# Editing a minibinder against an SRPBCC family protein

The starting design is a helical minibinder of 75 residues, set against an SRPBCC family protein from Actinomycetota. Nothing here is measured: all structures and outcomes are computed predictions.

Target sequence: MPSITVNVVLDASPEEVWADIENISTHPEWMEDAVSIAFTSDQQSGTGTEFDCATAIGPFRLTDHMEITSWVPAAEMGVRHVGLITGTGVFYLRPIGPAESATQTSFEWTERLIFPWWLGGPLGATAAKPVLRHVWRTNLKNLQQRYL

Starting design: MEEDDEEEWRRLVREDAEEFVSAAEKALKRDPSPKRIIRFWADLWAFFADWINEYDPDLSEILRDAARRLRRILR

The two are predicted to dock like this:
């Protein structure tokens, strides 16, 4: 199962970054492939939150069904992908330098995806890597620009 | 440096593309059955290369060259 990891240094503390990204409904503001988010659970934050993301990459459109599987403020937000493409995704936040005085965050985003047979299964997942790496790196550059 | 980050980024994308080209060559030596799905991805790579050309022509060329390589192994 191929995985893709992208990362960036953010000019904000982990707490500041978390205060921004914990509001899942704002992710389309920096994720170019996320057209819209619709919650399917009553809760909108924390473990067990469920939502649908209307995803667009070039000509491809799909609905990505997700559940939050880990929620560690200022440190980790993890999801499980459910639907046509399944797998896991995780945001990791770490302070750069001493935690109590950090003004920057090492932000890492790792995805492990399983593709259906008609997209080529493991071969298709490998083929998607260069495109997905570009898209997700672009998303992180957009996230970076949110902190002046 | 931002330019150094961009070049490292392009290197990673090139490595991703080369990984798939290598996997496709290996798969086709064993069995022609994945030929159609490999052609689908090659065409998709060419489409994305065109899509990103205005923003990053160096990255566009990396993906386009890889797509051409895939198309050659499919002939």

The binder's first helix runs along a helical stretch of the target, pairing acidic side chains with target K129, R133 and R137. Its second helix sets W41 against target F115, G124, A127 and A128, and reaches the largely nonpolar target segment from I57 to F60. The third helix touches target P130 and H134.

Every edit is made in the binder. Each mutant is compared with the reference, the best design so far, which is initially the starting design.

## 1. E19→R and I38→V

Problem: What is the predicted net effect on binding of E19→R with I38→V?

Solution: A large net loss. In helix 1, E19 rests on target T126 and forms a salt bridge with target K129. Arginine keeps no stable contact, plausibly because the lysine repels it. In helix 2, the shorter valine hardly reaches target L123, which I38 packs against. Either edit could be responsible.

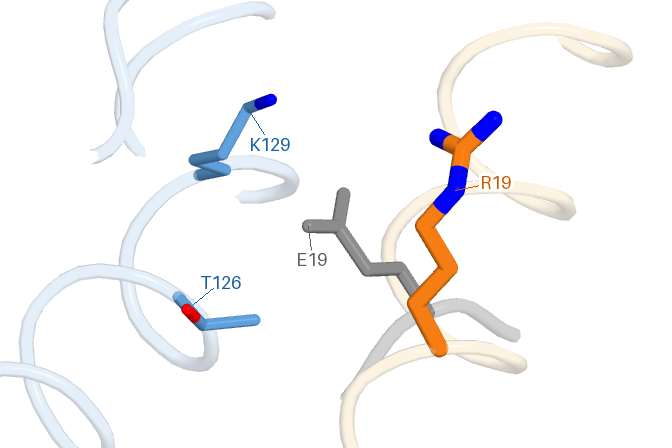
E19→R near target T126 and K129, with the old side chain in gray, the new one in orange and target residues in blue. Dashes in these pictures mark polar contacts in a single prediction; the description keeps to bonds found in a majority of the models.

## 2. D16→S and F48→L

Problem: Is D16→S with F48→L expected to favour binding or disfavour it?

Solution: It strongly disfavours predicted binding. D16, in helix 1, forms salt bridges with target K129 and R133, while F48, in helix 2, covers target I57 to F60 and V131. The mutant cannot be placed reliably, so blaming the missing charge or ring is only an inference.

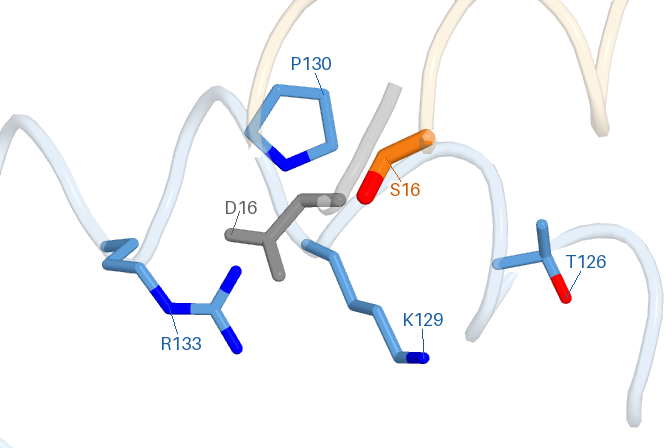
D16→S near target T126, K129, P130 and R133.

## 3. D5→L and D16→I

Problem: Should D5→L with D16→I be labelled gain, loss or neutral for predicted binding?

Solution: Loss, and a large one. Both edits remove negative charge from helix 1, and the binder's position becomes uncertain. D5 only grazes target R137, so D16, with its salt bridges, seems the costlier residue to give up.

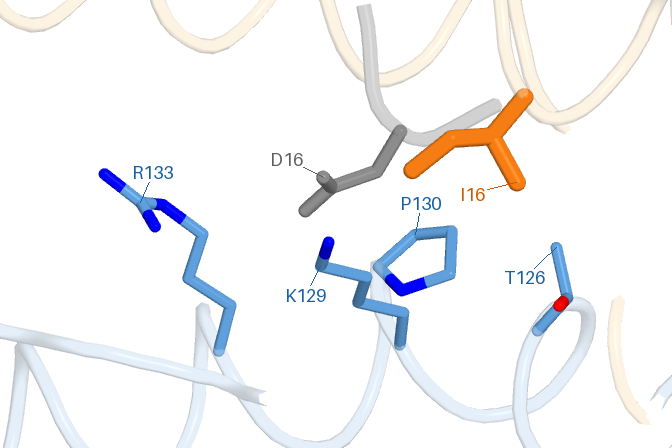
D16→I beside target T126, K129, P130 and R133.

## 4. F48→V

Problem: What is the net effect on modelled binding when the reference receives F48→V?

Solution: A net loss. Valine still touches target V131 but no longer reaches target I57 to F60. Nearby, binder L44 loses target F60 and binder W51 loses target G58. This single edit suggests that the site needs reach as well as hydrophobicity: phenylalanine spans two parts of the target, and valine meets just one.

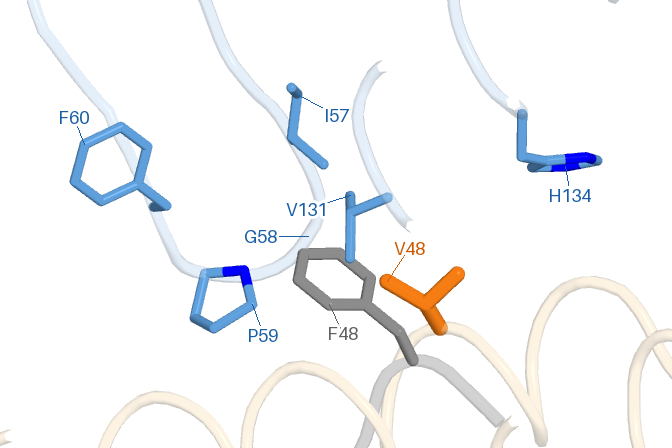
F48→V among target I57, G58, P59, F60, V131 and H134.

## 5. E19→G and F20→Y

Problem: Do E19→G and F20→Y together favour or disfavour predicted binding?

Solution: They disfavour it. Glycine gives up the contacts with target T126 and K129, and generally makes helices less stable. Next door in helix 1, tyrosine lies on target L123, T126 and A127 just as phenylalanine does. The contacts point toward E19→G, although a cost from the added hydroxyl cannot be excluded.

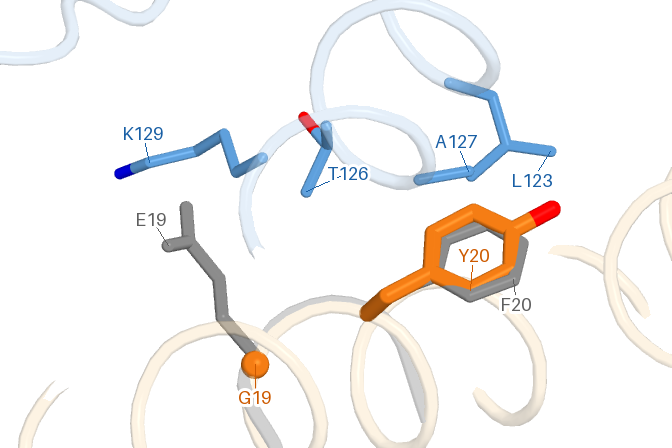
F20→Y and E19→G near target L123, T126, A127 and K129.

## 6. D16→H and F20→Y

Problem: Is D16→H with F20→Y a gain, a loss or neutral for computed binding?

Solution: A large loss. No dependable arrangement of the complex emerges. F20→Y also appears in the milder loss of mutant 5, which casts suspicion on histidine: it is bulkier than aspartate and offers no negative charge to target K129 and R133.

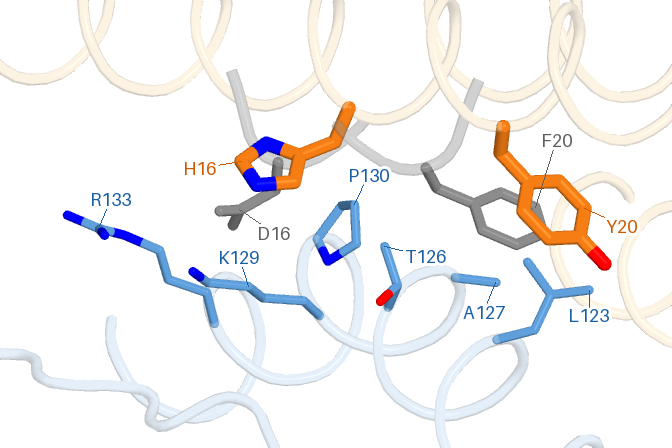
D16→H and F20→Y beside target L123, T126, A127, K129, P130 and R133.

## 7. D16→E and L44→Y

Problem: What net effect on binding is expected from D16→E with L44→Y?

Solution: A large predicted loss. Glutamate keeps the salt bridge to target R133 but loses the one to K129. In helix 2, L44 touches only target F60; tyrosine adds target P59 and V131 and a hydrogen bond to the backbone of target I57, while binder F48 moves off target F60. The longer acid may fit poorly, or tyrosine may crowd F48. Extra contacts do not guarantee improvement.

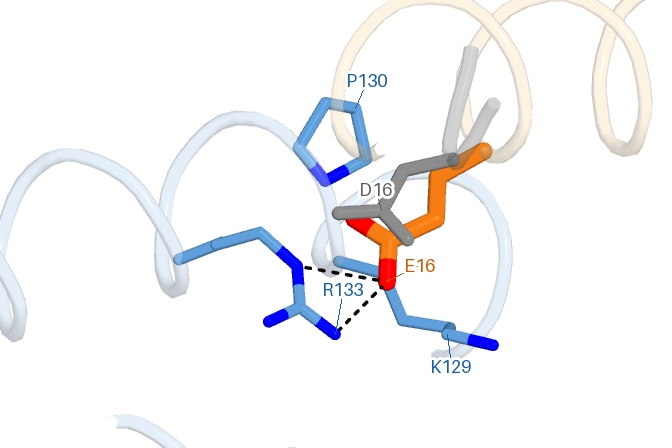
D16→E next to target K129, P130 and R133.

## 8. E19→Q and L63→T

Problem: Does E19→Q with L63→T favour modelled binding or disfavour it?

Solution: It disfavours it heavily. Glutamine lacks the charge that pairs with target K129. In helix 3, threonine is smaller and more polar than the leucine resting on target P130. Both are plausible costs, but the mutant's placement is too uncertain to show new contacts.

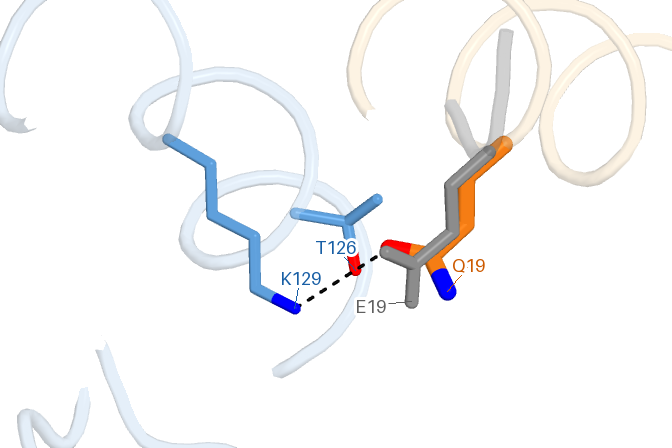
E19→Q near target T126 and K129.

## 9. L44→E and W51→L

Problem: Which label fits the predicted binding of L44→E with W51→L: gain, loss or neutral?

Solution: Neutral, or nearly so. These helix 2 positions pack against target F60 and G58 in the reference, whereas E44 merely brushes target P59 and L51 hardly meets target G58. Binder F48 trades target I57 and F60 for H134 and V135. Either the old contacts matter little or that trade compensates. The reference is kept.

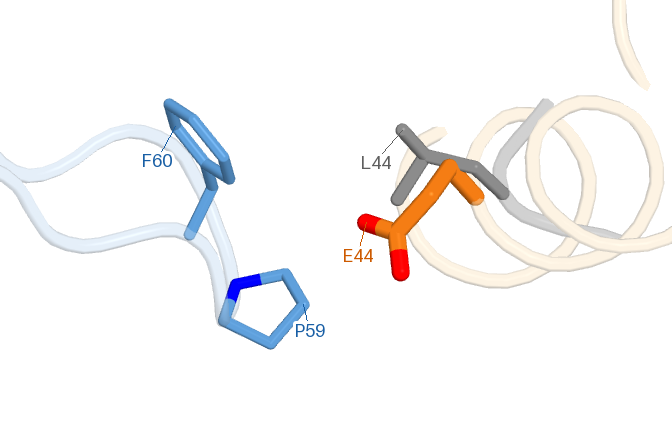
L44→E beside target P59 and F60.

## 10. L44→K and L59→F

Problem: What is the computed net effect on binding of L44→K with L59→F?

Solution: A net gain. In helix 3, L59 touches only target H134, whereas phenylalanine also reaches target P130 and V131. Binder D56 gains contact with target H134 too. Lysine at position 44 gives up target F60 and finds no lasting partner. The broader ring may fill the space against the target helix better, but neither edit is tested alone. Both are carried forward in the new reference.

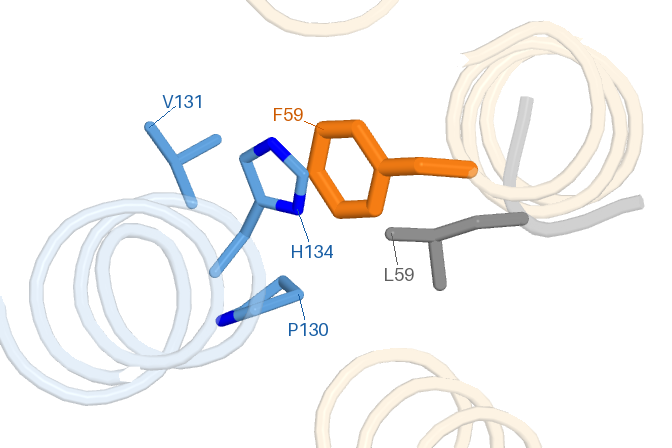
L59→F near target P130, V131 and H134.

## 11. E19→P and F48→M

Problem: Are E19→P and F48→M predicted to favour binding or disfavour it?

Solution: They sharply disfavour predicted binding. Proline removes the acid facing target K129 and tends to break helices. Methionine substitutes a flexible chain for the ring that touches target I57 and V131 in this reference. With no trustworthy placement for the mutant, these explanations remain tentative.

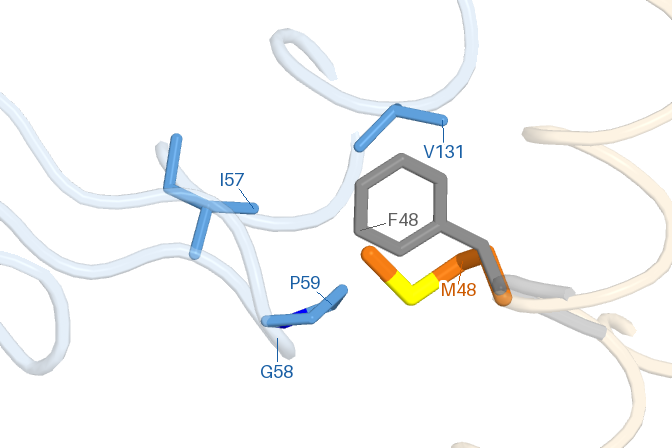
F48→M, overlaid on the reference's pose, near target I57, G58, P59 and V131.

## 12. D56→M

Problem: For modelled binding, is D56→M a gain, a loss or neutral?

Solution: A loss. This binder loop position touches target H134 with either side chain, so the contacts do not explain the result. Aspartate may simply suit the loop's shape better.

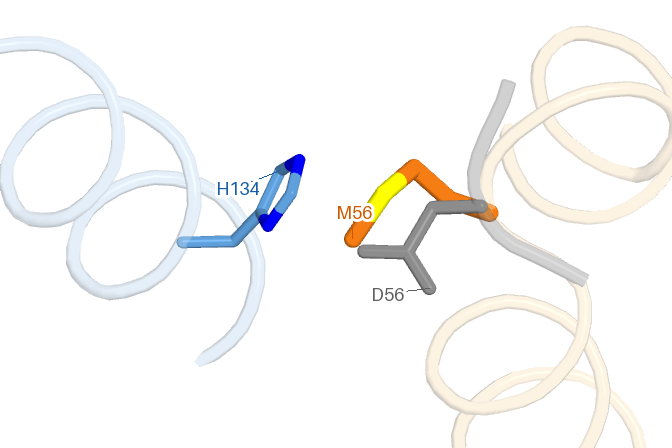
D56→M beside target H134.

## 13. F48→R and F59→L

Problem: What is the net effect on predicted binding when the reference receives F48→R and F59→L?

Solution: A large net loss. Arginine keeps target V131 and adds a salt bridge to target E32 and a hydrogen bond to target H134, but loses target I57. Returning binder position 59 to leucine gives up target P130 and V131. The new polar contacts may not repay the lost packing and the cost of putting a charge in nonpolar surroundings.

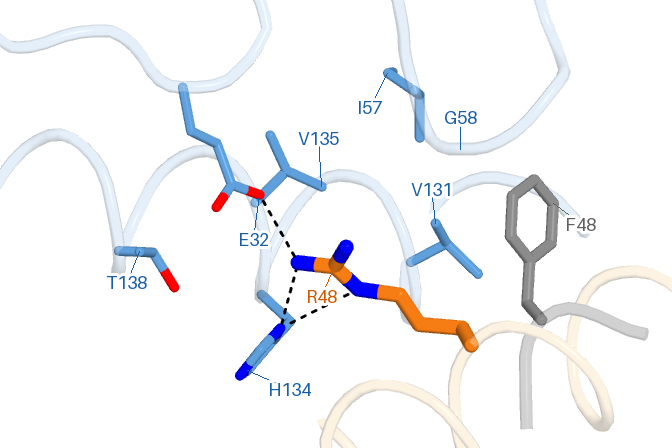
F48→R among target E32, I57, G58, V131, H134, V135 and T138.

## 14. A17→D and L63→P

Problem: Does A17→D with L63→P favour or disfavour computed binding?

Solution: It disfavours it greatly. Both positions face target P130, A17 glancingly from helix 1 and L63 more closely from helix 3. The mutant has no reliable position on the target. Aspartate may bury an unpaired charge, and proline probably distorts helix 3.

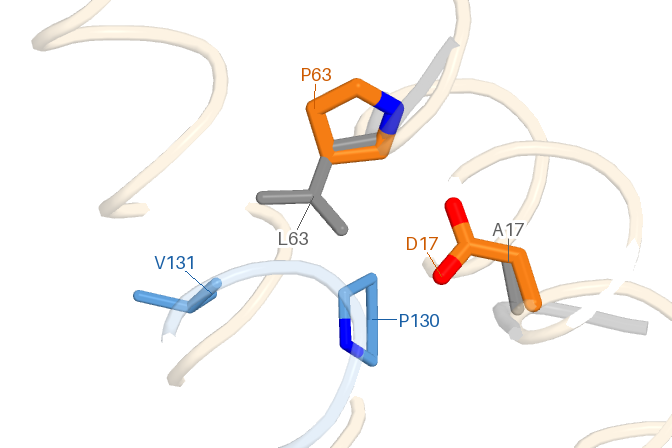
L63→P and A17→D, overlaid on the reference's pose, near target P130 and V131.

## 15. A23→P and F47→A

Problem: Does A23→P with F47→A count as gain, loss or neutral for predicted binding?

Solution: A large loss. A23 grazes target L123 and F47, in helix 2, lies on target P59; neither replacement holds a contact. The binder shifts, and its I37 and I38 come away from target L119 and L123. A proline kink in helix 1, the shortened side chain at position 47, or both could cause this.

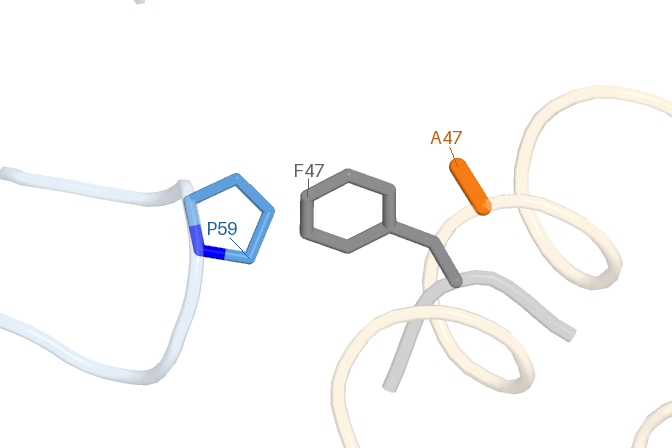
F47→A near target P59.

## 16. I38→F and F47→G

Problem: What is the modelled net effect on binding of I38→F with F47→G?

Solution: A large net loss. The complex is too uncertain for its contacts to be read. Phenylalanine may be too bulky where isoleucine meets target L123, while glycine leaves no side chain for target P59 and may loosen helix 2.

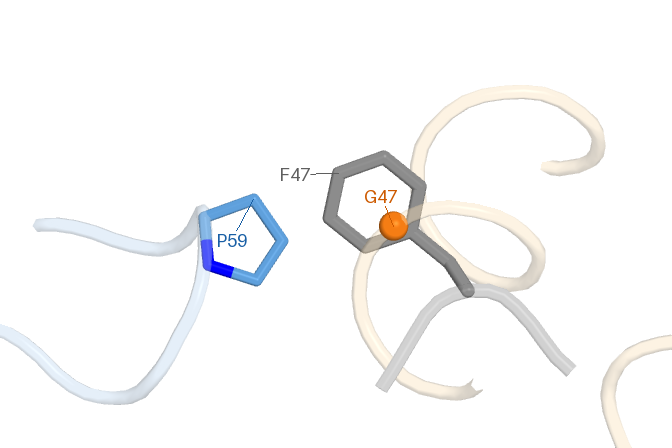
F47→G beside target P59.

## 17. F47→R

Problem: Does F47→R favour predicted binding or disfavour it?

Solution: It favours it. Arginine keeps the contact with target P59 and extends to target F60, while neighbouring binder F48 regains target G58 and F60. No new salt bridge appears, so the benefit probably comes from packing: arginine's long chain and flat end can lie against proline and aromatic rings. The edit is carried forward.

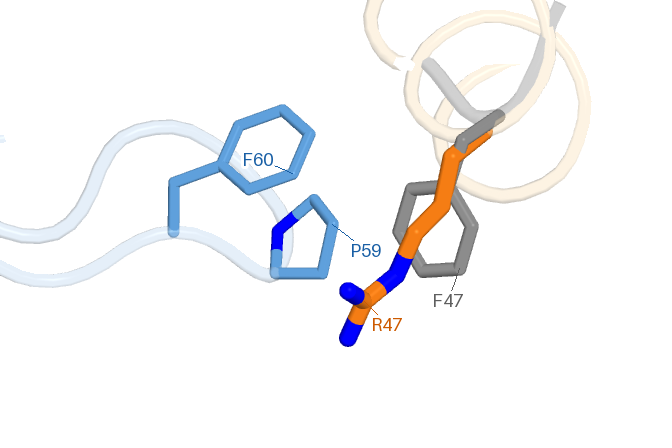
F47→R near target P59 and F60.

## The final design

The best design overall carries L44→K, F47→R and L59→F, and is predicted to bind far better than the starting design, with a confidently modelled interface. In this complex, binder K44 does rest against target F60.

Final sequence: MEEDDEEEWRRLVREDAEEFVSAAEKALKRDPSPKRIIRFWADKWARFADWINEYDPDFSEILRDAARRLRRILR

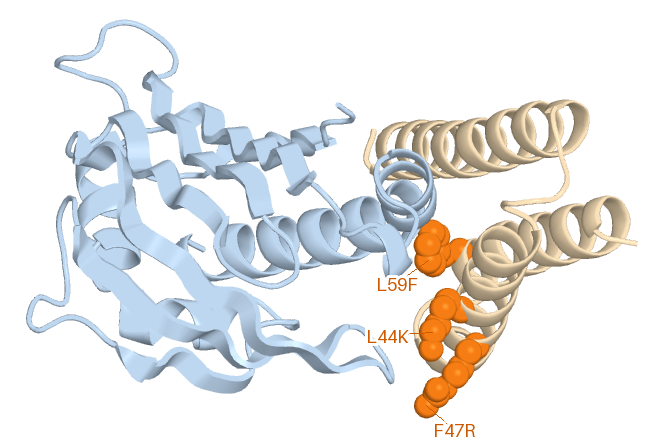
The whole final complex, with the target in pale blue, the binder in pale orange and the edited side chains K44, R47 and F59 as orange spheres.

## What this target wants from a binder

Along helix 1, the predictions favour acids facing the target's basic residues: D16 for target K129 and R133, and E19 for target K129. Every mutant that alters either fares worse, even with glutamate at position 16, although each also carries a second edit. In the binder's loop, aspartate is preferred to methionine at position 56.

Near target V131, the predictions favour aromatic rings. Binder F48 reaches across to target I57, G58 and F60, and binder F59, introduced together with K44, lies against target P130 and H134. Binder position 47 appears to want a long side chain over target P59 and F60, with arginine ahead of phenylalanine. Binder positions 44 and 51 seem more tolerant.

The favoured designs also keep nonpolar F20 and I38 against target L123, and L63 against target P130. Binder W9, W41 and W45 sit in the interface of both the starting and final designs, but their importance is untested.

The predictions argue against proline or glycine within the contacting helices, against removing the acids at binder positions 16 and 19, and against trading the ring at position 48 for a smaller or charged side chain, even one that makes new polar contacts.